Interviewer: The target is a metal-sulfur cluster assembly factor from Bacteroidota.

Target sequence: MNIKTNSNEKCNYALQDLYHVDDPEIGLNIVDLGLLYEMYFDEVDNKLMCIMTLTTQFCPMGDAITTDTRASLAKSFPDWEVTVNLTFDPAWNFSMISPEGRTFLGR

Starting minibinder: SEAEGLAILDELADRIERALERGADSEEFERLFKEFMQAAMGIARRFGFTDPELFRRYMALVRRASLLRLRFLRRKAEAQ

In silico complex, binder last:
């Protein structure tokens, strides 16, 4: 699954730490789950906007996941203003899980 | 009580698992999953889970239901 971004370089850098951010309801990291839709990098104002989703809108741990995502991005870009926006459009679906993620979940 | 809430989630997770085993359609499966998750959200709001062991039990039930749903979605994708 491809993340929409205006900087592949910065996006790939951000992903390194985001692989350590888990969805605790599933036990798989948010990158392999395909939860990251967009990352926009405003280098003029040092602002990072991340648009992401959850596997369901009925997620009790949704605030924890978005908080952990913001913390990971703030670690990677410590002088930047980081905003994480949650969306359910498009709705997440199983095809968004990476091949590695599907192997981890055990078929 | 927290224990009663966990027992409710346990029964709802059992219903989800039985529906998966029976080959329930998407409408029935997603309704049961939604019922589970709405109950889980209400229980978390009401109790807060200051006891780490109760919170661990709560999260194990949520994970069980979530993984059951992923198994359902995987089977549905493979049937197409």
């Amino acid at each position: 699954m491809n993340i929409k971004t205006n900087s592949n370089e910065k996006c790939n850098y951000a992903l390194q730490d985001l692989y350590h951010v888990d969805d605790p309801e599933i036990g798989l990291n948010i990158v392999d789950l395909g939860l990251l839709y967009e990352m926009y990098f405003d280098e003029v104002d040092n602002k990072l906007m991340c648009i992401m989703t959850l596997t369901t809108q009925f997620c009790p741990m949704g605030d924890a996941i978005t908080t952990d995502t913001r913390a990971s991005l703030a670690k990677s870009f410590p002088d930047w203003e980081v905003t994480v926006n949650l969306t359910f459009d498009p709705a997440w679906n199983f095809s968004m899980i990476s091949p590695e993620g599907r192997t981890f979940l055990g078929r | 009580s927290e224990a009663e809430g966990l027992a409710i989630l346990d029964e709802l997770a059992d219903r989800i698992e039985r529906a998966l085993e029976r080959g329930a359609d998407s409408e029935e499966f997603e309704r049961l999953f939604k019922e589970f998750m709405q109950a889980a959200m209400g229980i978390a709001r009401r109790f807060g889970f200051t006891d780490p062991e109760l919170f661990r039990r709560y999260m194990a039930l949520v994970r069980r239901a979530s993984l059951l749903r992923l198994r359902f979605l995987r089977r549905k994708a493979e049937a197409q």

Designer: All structures and effects described here come from computation, and none was measured by experiment.

Interviewer: The first variant changes the binder with Ile16→Val, Ser66→Gln and Glu78→Ala. What happens?

Designer: Predicted binding is greatly reduced. Ser66, in the third helix, rests against target Glu25, while Ile16 and Glu78 have no lasting target contact. The variant has no reliable docked position, so no single swap can be blamed, and the starting design remains the baseline.

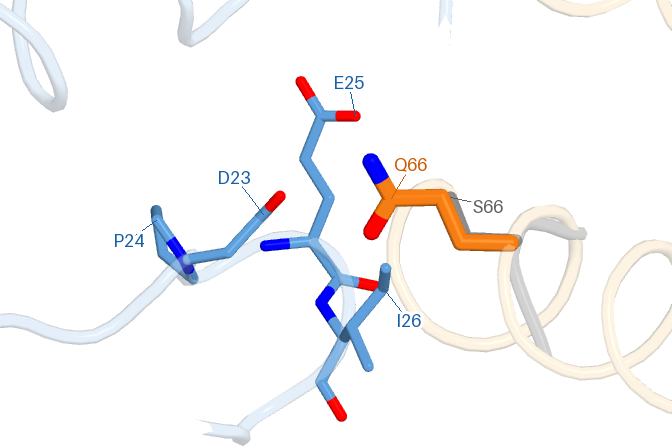
Ser66→Gln near target Glu25 and Ile26, overlaid on the earlier pose, with the old side chain gray, the new one orange and target residues blue. Dashes in these pictures mark polar contacts in a single prediction; the text goes by what most predictions agree on, which may be fewer bonds.

Interviewer: What about Leu73→Asn?

Designer: It is predicted to be severely damaging. Leu73, also in the third helix, packs against target Phe94, and with asparagine the model cannot place the binder with confidence. A polar amide is probably a poor substitute for hydrocarbon beside that aromatic ring.

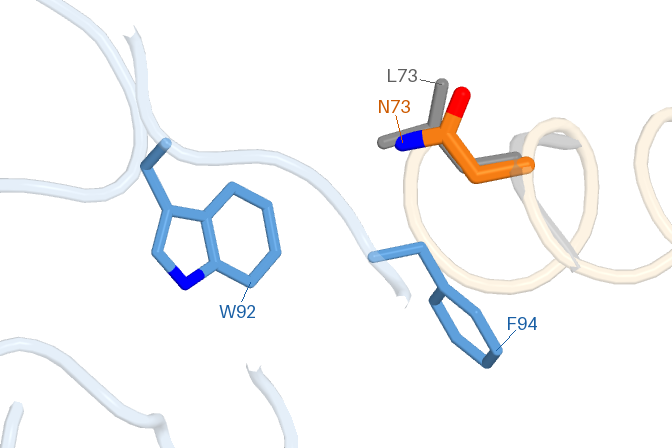
Leu73→Asn near target Trp92 and Phe94, overlaid on the earlier pose.

Interviewer: And Phe55→Leu, Arg63→Ala and Leu67→Lys together?

Designer: They are predicted to destabilize the complex substantially. In the baseline, Phe55 grazes target Met61, Arg63 hydrogen-bonds to the backbone of target Pro24, and Leu67 covers target Ile26. The variant docks differently: Leu55 meets target Tyr40, Ala63 skims target Met49 and Asn85, and Lys67 finds no steady partner.

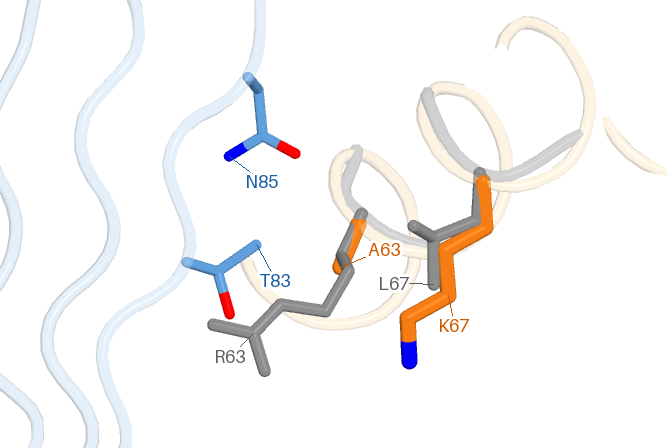
Arg63→Ala and Leu67→Lys with target Thr83 and Asn85, the old binder overlaid on the new pose.

Interviewer: What does Ala77→Glu do?

Designer: Predicted binding is improved. Near the end of the third helix, alanine only just reaches target Phe94. Glutamate packs against the ring and forms a salt bridge with target Arg102, so both its length and its negative charge appear useful. This variant becomes the baseline.

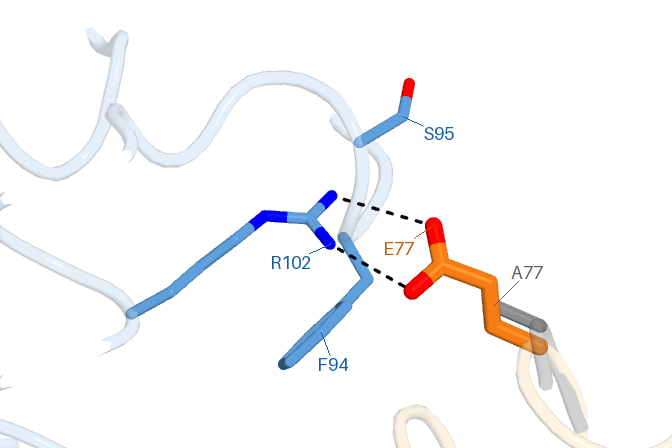
Ala77→Glu with target Phe94, Ser95 and Arg102.

Interviewer: How does Arg45→Lys compare with that?

Designer: It is predicted to be tolerated, with essentially no change. Neither residue at this second-helix position holds a contact with the target, and the positive charge is preserved. Binder Arg63 loses its hydrogen bond to target Pro24 in this model, without an evident cost. The baseline keeps Arg45.

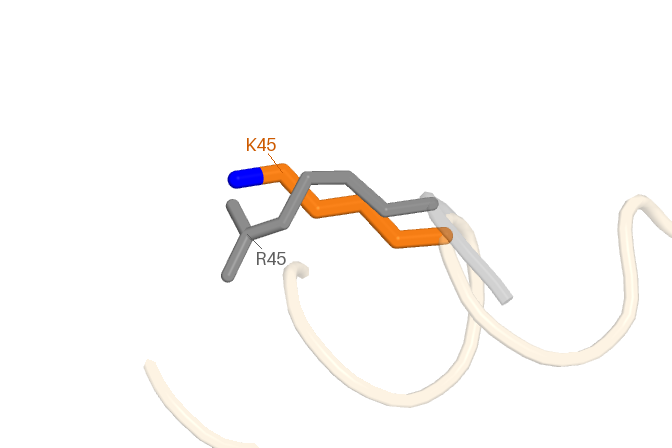
Arg45→Lys, with no target residue near enough to draw.

Interviewer: What comes of Met59→Leu with Arg63→Glu?

Designer: Predicted binding is sharply reduced. Met59 spans target Pro24, Glu25 and Met61, whereas leucine reaches only Met61. Glu63 still lies against target Glu25 but cannot donate arginine's hydrogen bond to Pro24. Lost packing and repulsion between neighboring acids are both plausible causes, and this pair cannot separate them.

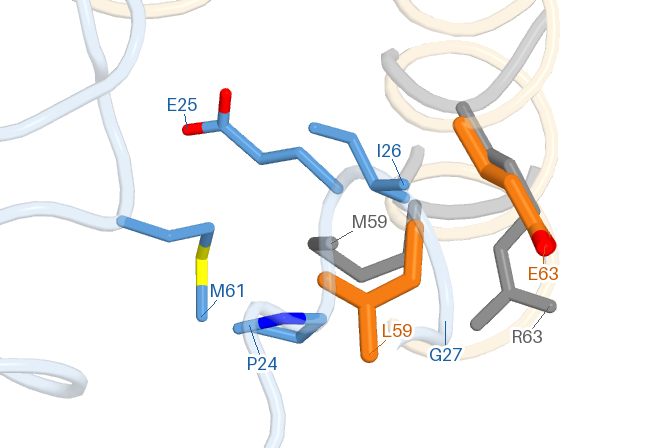
Met59→Leu and Arg63→Glu with target Pro24, Glu25 and Met61.

Interviewer: And Leu67→Val alone?

Designer: That is predicted to destabilize the complex. Valine falls short of target Ile26, which leucine contacts, and binder Leu70 comes away from target Trp92. Valine also branches close to the backbone, which helices tend to dislike, so the cost may reflect shape as much as reach.

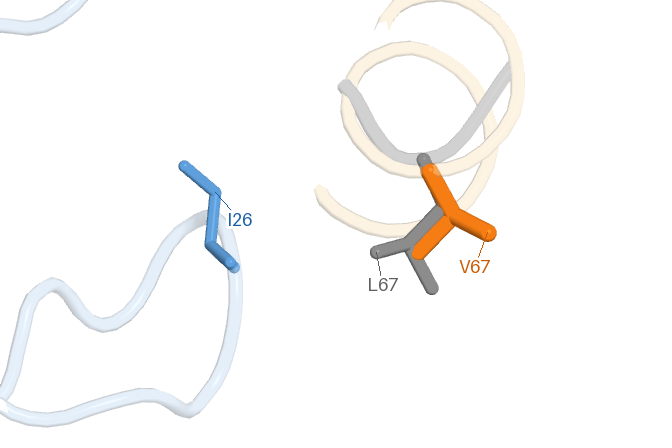
Leu67→Val beside target Ile26.

Interviewer: How do Phe55→Tyr and Arg69→Phe fare?

Designer: The pair is predicted to be highly damaging. Tyr55 brushes target Met61 just as phenylalanine does. The clearer change is in the middle of the third helix, where Arg69 hydrogen-bonds to the backbone of target Thr55. Phe69 has no side-chain donor and only grazes that residue, making it the likelier cause, though it is not isolated.

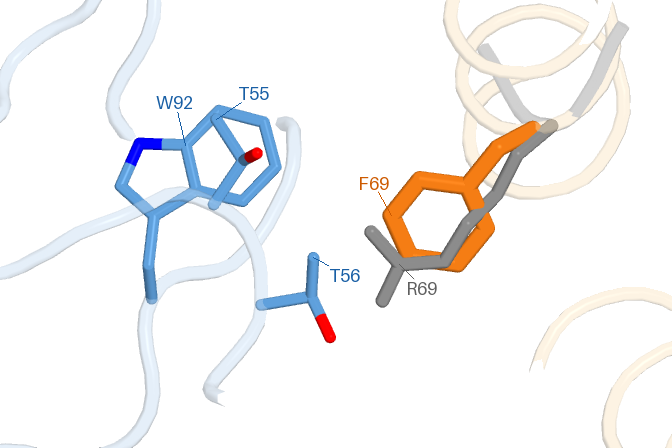
Arg69→Phe with target Thr55, Thr56 and Trp92.

Interviewer: What about Phe33→Leu with Leu70→Tyr?

Designer: Predicted binding is much reduced. Phe33, in the second helix, rests on target Thr56, and Leu70 nestles among target Ile26, Trp92, Phe94 and Leu105. No dependable arrangement emerges for the variant. Tyrosine might be too bulky or polar for that hydrophobic cluster, but the smaller side chain at 33 could matter too.

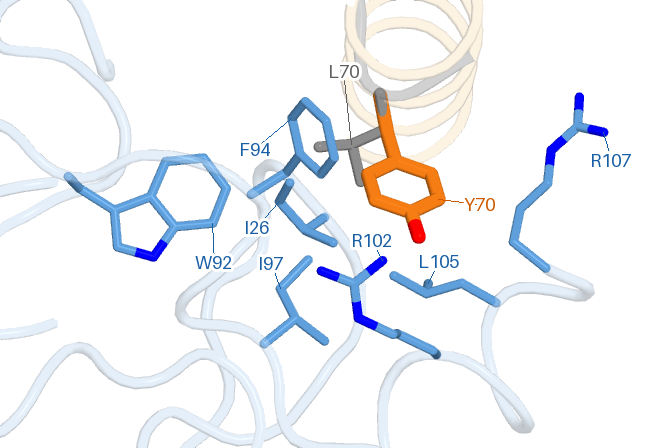
Leu70→Tyr among target Ile26, Trp92, Phe94 and Leu105.

Interviewer: What is the effect of Arg74→Phe?

Designer: It is predicted to be damaging. In the baseline, Arg74 leans on target Phe94. Phenylalanine keeps that contact and adds target Arg102, Leu105 and Arg107, while binder Glu78 gains a salt bridge to Arg107. Binder Leu70 does lose target Trp92, but the contacts hardly explain the result. Touching more of the target is no guarantee of a better design.

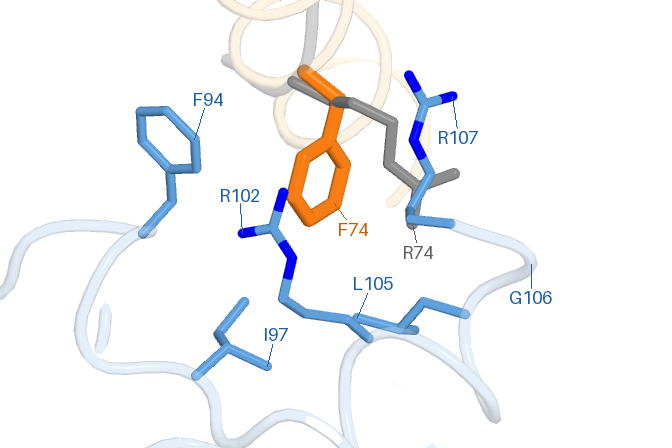
Arg74→Phe with target Phe94, Arg102, Leu105 and Arg107.

Interviewer: And Val62→Thr?

Designer: Predicted binding is reduced. Val62, in the third helix, packs against target Glu25, and threonine keeps only a glancing contact. The two side chains have similar shapes, with a hydroxyl replacing a methyl, which suggests that this spot prefers nonpolar packing even though its partner is charged.

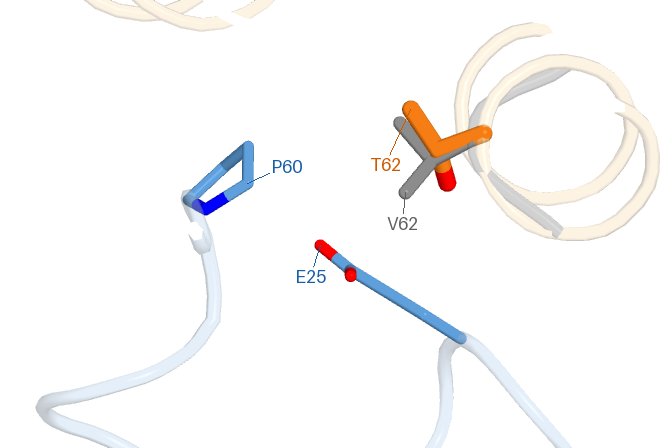
Val62→Thr with target Glu25 and Pro60.

Interviewer: Suppose Gly42→Gln, Met59→Arg and Val62→Ile come together?

Designer: The combination is predicted to destabilize the complex. Position 42 stays clear of the target, and Ile62 keeps target Glu25 while adding Pro60. Arg59, like leucine before it, holds target Met61 but gives up Pro24 and Glu25. That repeated loss suggests methionine's flexible, nonpolar chain fits especially well, although neither variant changes it alone.

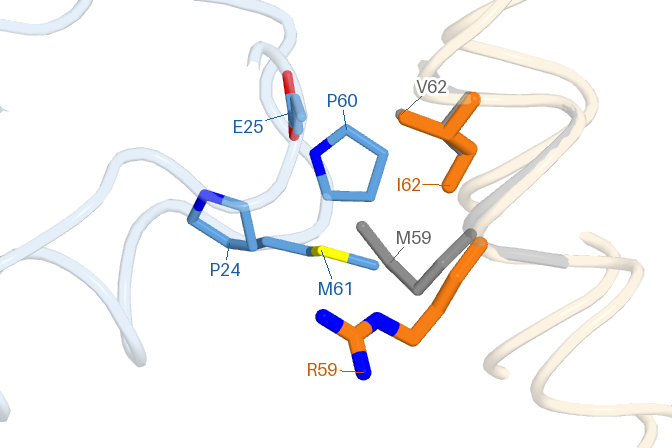
Met59→Arg and Val62→Ile with target Pro24, Glu25, Pro60 and Met61.

Interviewer: What does Arg69→Gln do by itself?

Designer: Predicted binding is drastically reduced. The hydrogen bond to the backbone of target Thr55 disappears, and glutamine makes no lasting contact in its place. It can donate hydrogen bonds, but it is shorter and uncharged. Together with the phenylalanine variant, this points to a need for arginine's reach and guanidinium group.

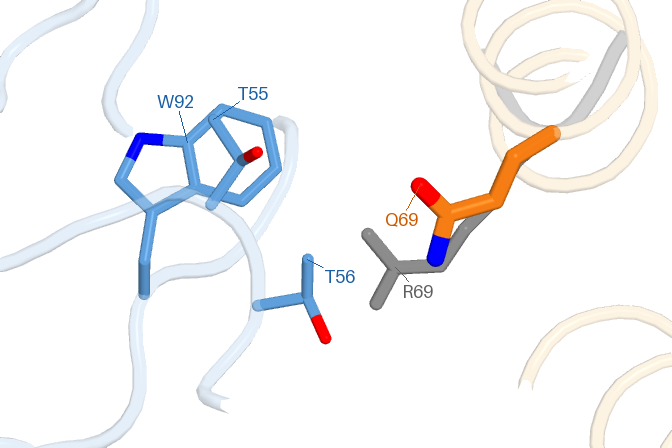
Arg69→Gln with target Thr55, Thr56 and Trp92.

Interviewer: How about pairing Phe55→Tyr with Arg63→Glu?

Designer: This is predicted to be very damaging. The baseline has Phe55 lightly against target Met61 and Arg63 against target Pro24 and Glu25, but the variant's placement is too uncertain to read contacts from. An acid beside Glu25 is again a reasonable suspect. However, both swaps have appeared only alongside others, so the blame stays open.

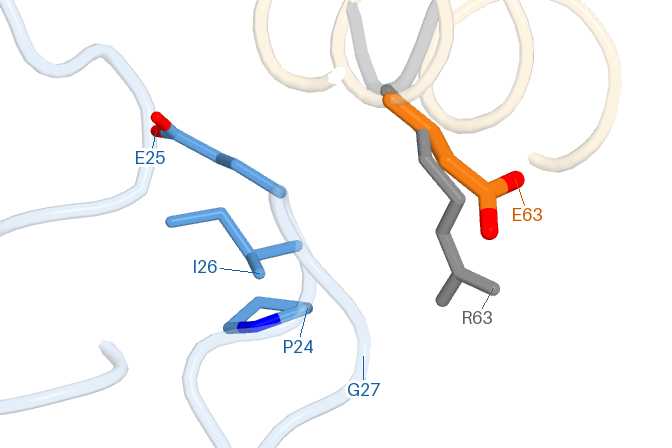
Arg63→Glu near target Pro24, Glu25 and Ile26, overlaid on the earlier pose.

Interviewer: And Met37→Phe with Met59→Gln?

Designer: They are predicted to destabilize the complex severely. Met37 lies against target Phe58 and Pro60 from the second helix, and Met59 covers target Pro24, Glu25 and Met61 from the third. No credible docking remains. A rigid ring at one position or a polar amide at the other could spoil the fit that methionine provides.

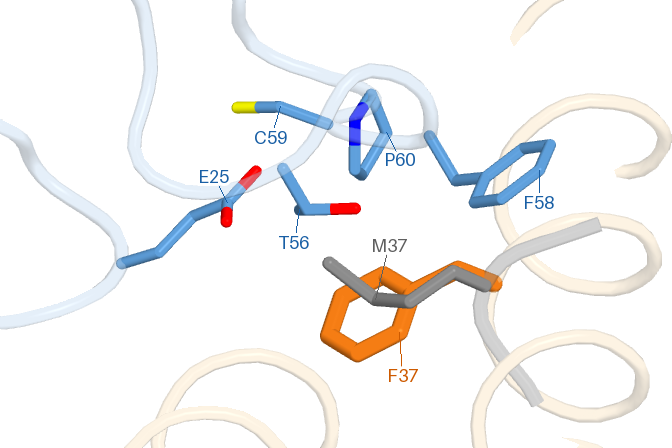
Met37→Phe with target Phe58, Cys59 and Pro60.

Interviewer: What happens with Ala7→Arg, Ser66→Gln and Arg74→Ala?

Designer: The set is predicted to be advantageous, and it becomes the baseline. Position 7, in the first helix, stays away from the target. Gln66 keeps serine's packing on target Glu25, adds a hydrogen bond to it and reaches target Ile26. Ala74 still touches target Phe94. Meanwhile, binder Leu67 loosens from Ile26, and binder Leu70 leaves target Trp92.

Glutamine's longer, polar side chain is an appealing explanation, but the credit belongs to the set. The same swap was in the first variant, which fared badly with different companions.

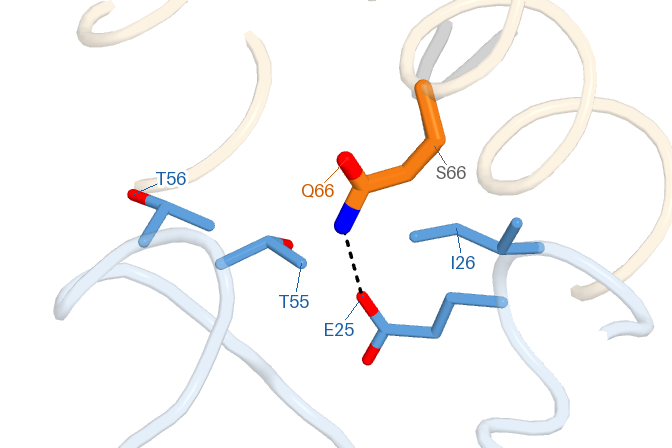
Ser66→Gln with target Glu25, Ile26, Thr55 and Thr56.

Interviewer: What about Phe33→Pro with Leu73→Met?

Designer: Predicted binding is heavily reduced. Pro33 loses phenylalanine's contact with target Thr56. Met73 keeps target Phe94 and adds Trp92, which binder Leu70 also regains, but Leu70 slips off target Leu105 and binder Gln66 off target Ile26. Proline lacks a backbone amide hydrogen and may distort the second helix, so this says little about methionine at 73 alone.

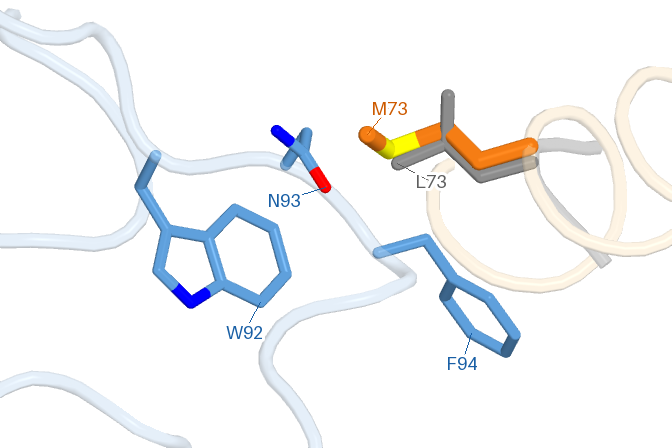
Leu73→Met with target Trp92, Asn93 and Phe94.

Interviewer: And Ala44→Leu with Leu67→Ala?

Designer: These are predicted to stabilize the complex, and both join the baseline. Leu44, in the second helix, just reaches target Pro60, which alanine does not. Leu67 by now only skims target Ile26 and Leu105, and Ala67 lets go of both. Elsewhere, binder Leu73 gains target Trp92.

Unlike the earlier valine, alanine suits a helix well, and with Gln66 covering Ile26 the leucine may be dispensable. Which swap brings the gain is unresolved.

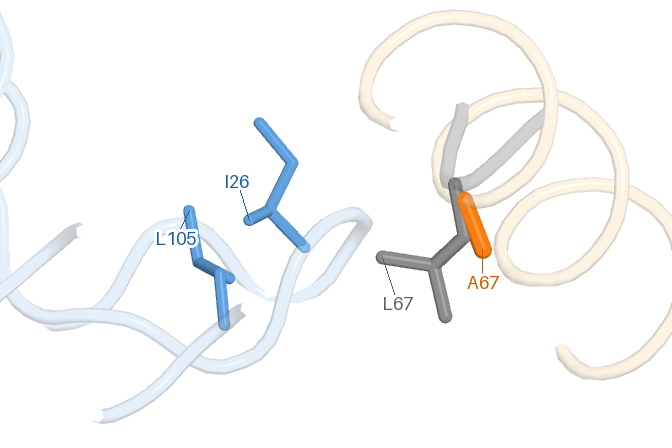
Leu67→Ala with target Ile26 and Leu105.

Interviewer: How do Ala40→Trp, Arg63→Asn and Ala74→Ile turn out?

Designer: They are predicted to be strongly damaging. In the baseline, Ala40 sits at the edge of target Pro60, Arg63 engages target Pro24 and Glu25, and Ala74 meets target Phe94. The variant yields no trustworthy docked structure. Crowding where either alanine sat, or the loss of arginine's reach and charge, could be responsible.

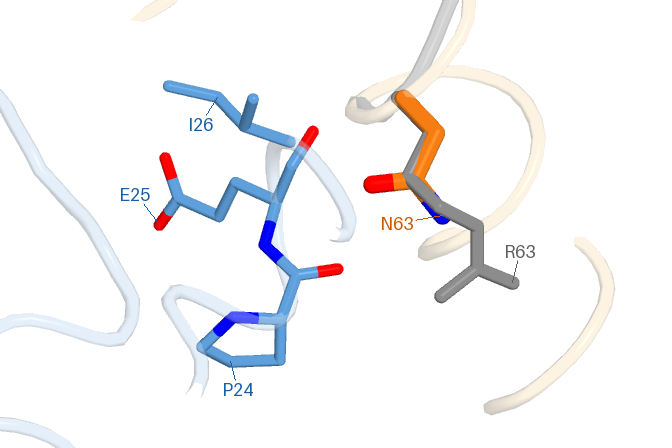
Arg63→Asn near target Pro24, Glu25 and Ile26, overlaid on the earlier pose.

Interviewer: Which design comes out best overall?

Designer: The one carrying Ala7→Arg, Ala44→Leu, Ser66→Gln, Leu67→Ala, Arg74→Ala and Ala77→Glu. Its predicted binding is greatly improved over the start, and its interface is modelled with confidence.

Final sequence: SEAEGLRILDELADRIERALERGADSEEFERLFKEFMQAAMGILRRFGFTDPELFRRYMALVRRAQALRLRFLARKEEAQ

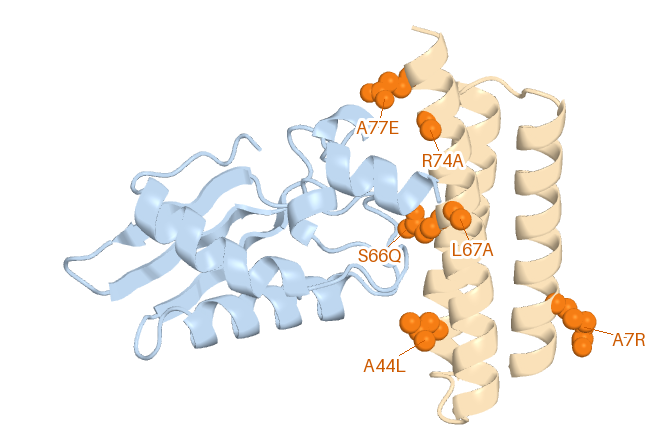
The final complex, with the target pale blue, the binder pale orange and side chains that differ from the start shown as orange spheres.

Interviewer: So what does this target want from a binder?

Designer: The predictions favor nonpolar packing on two patches. The target loop from Thr56 to Met61 is covered by binder Phe33, Met37, Met41, Phe55 and Met59, with Lys34 and Gln38 also lying against target Phe58. The patch formed by target Ile26, Trp92, Phe94 and Leu105 takes leucines at binder positions 70 and 73, with a small alanine sufficient at 74.

Around target Pro24 and Glu25, they favor binder Met59, a nonpolar Val62, and the long hydrogen-bond donors Arg63 and Gln66, although only Val62 is supported by a swap made alone. Single swaps also support binder Arg69, which reaches the backbone of target Thr55, and binder Glu77, which pairs with target Arg102.

The predictions argue against replacing Arg69, putting polar residues at 62 or 73, and using valine at 67 or phenylalanine at 74. Less certainly, because the swaps came in combinations, they discourage replacing Met59 or Arg63, particularly with an acid beside target Glu25, and putting proline in the second helix.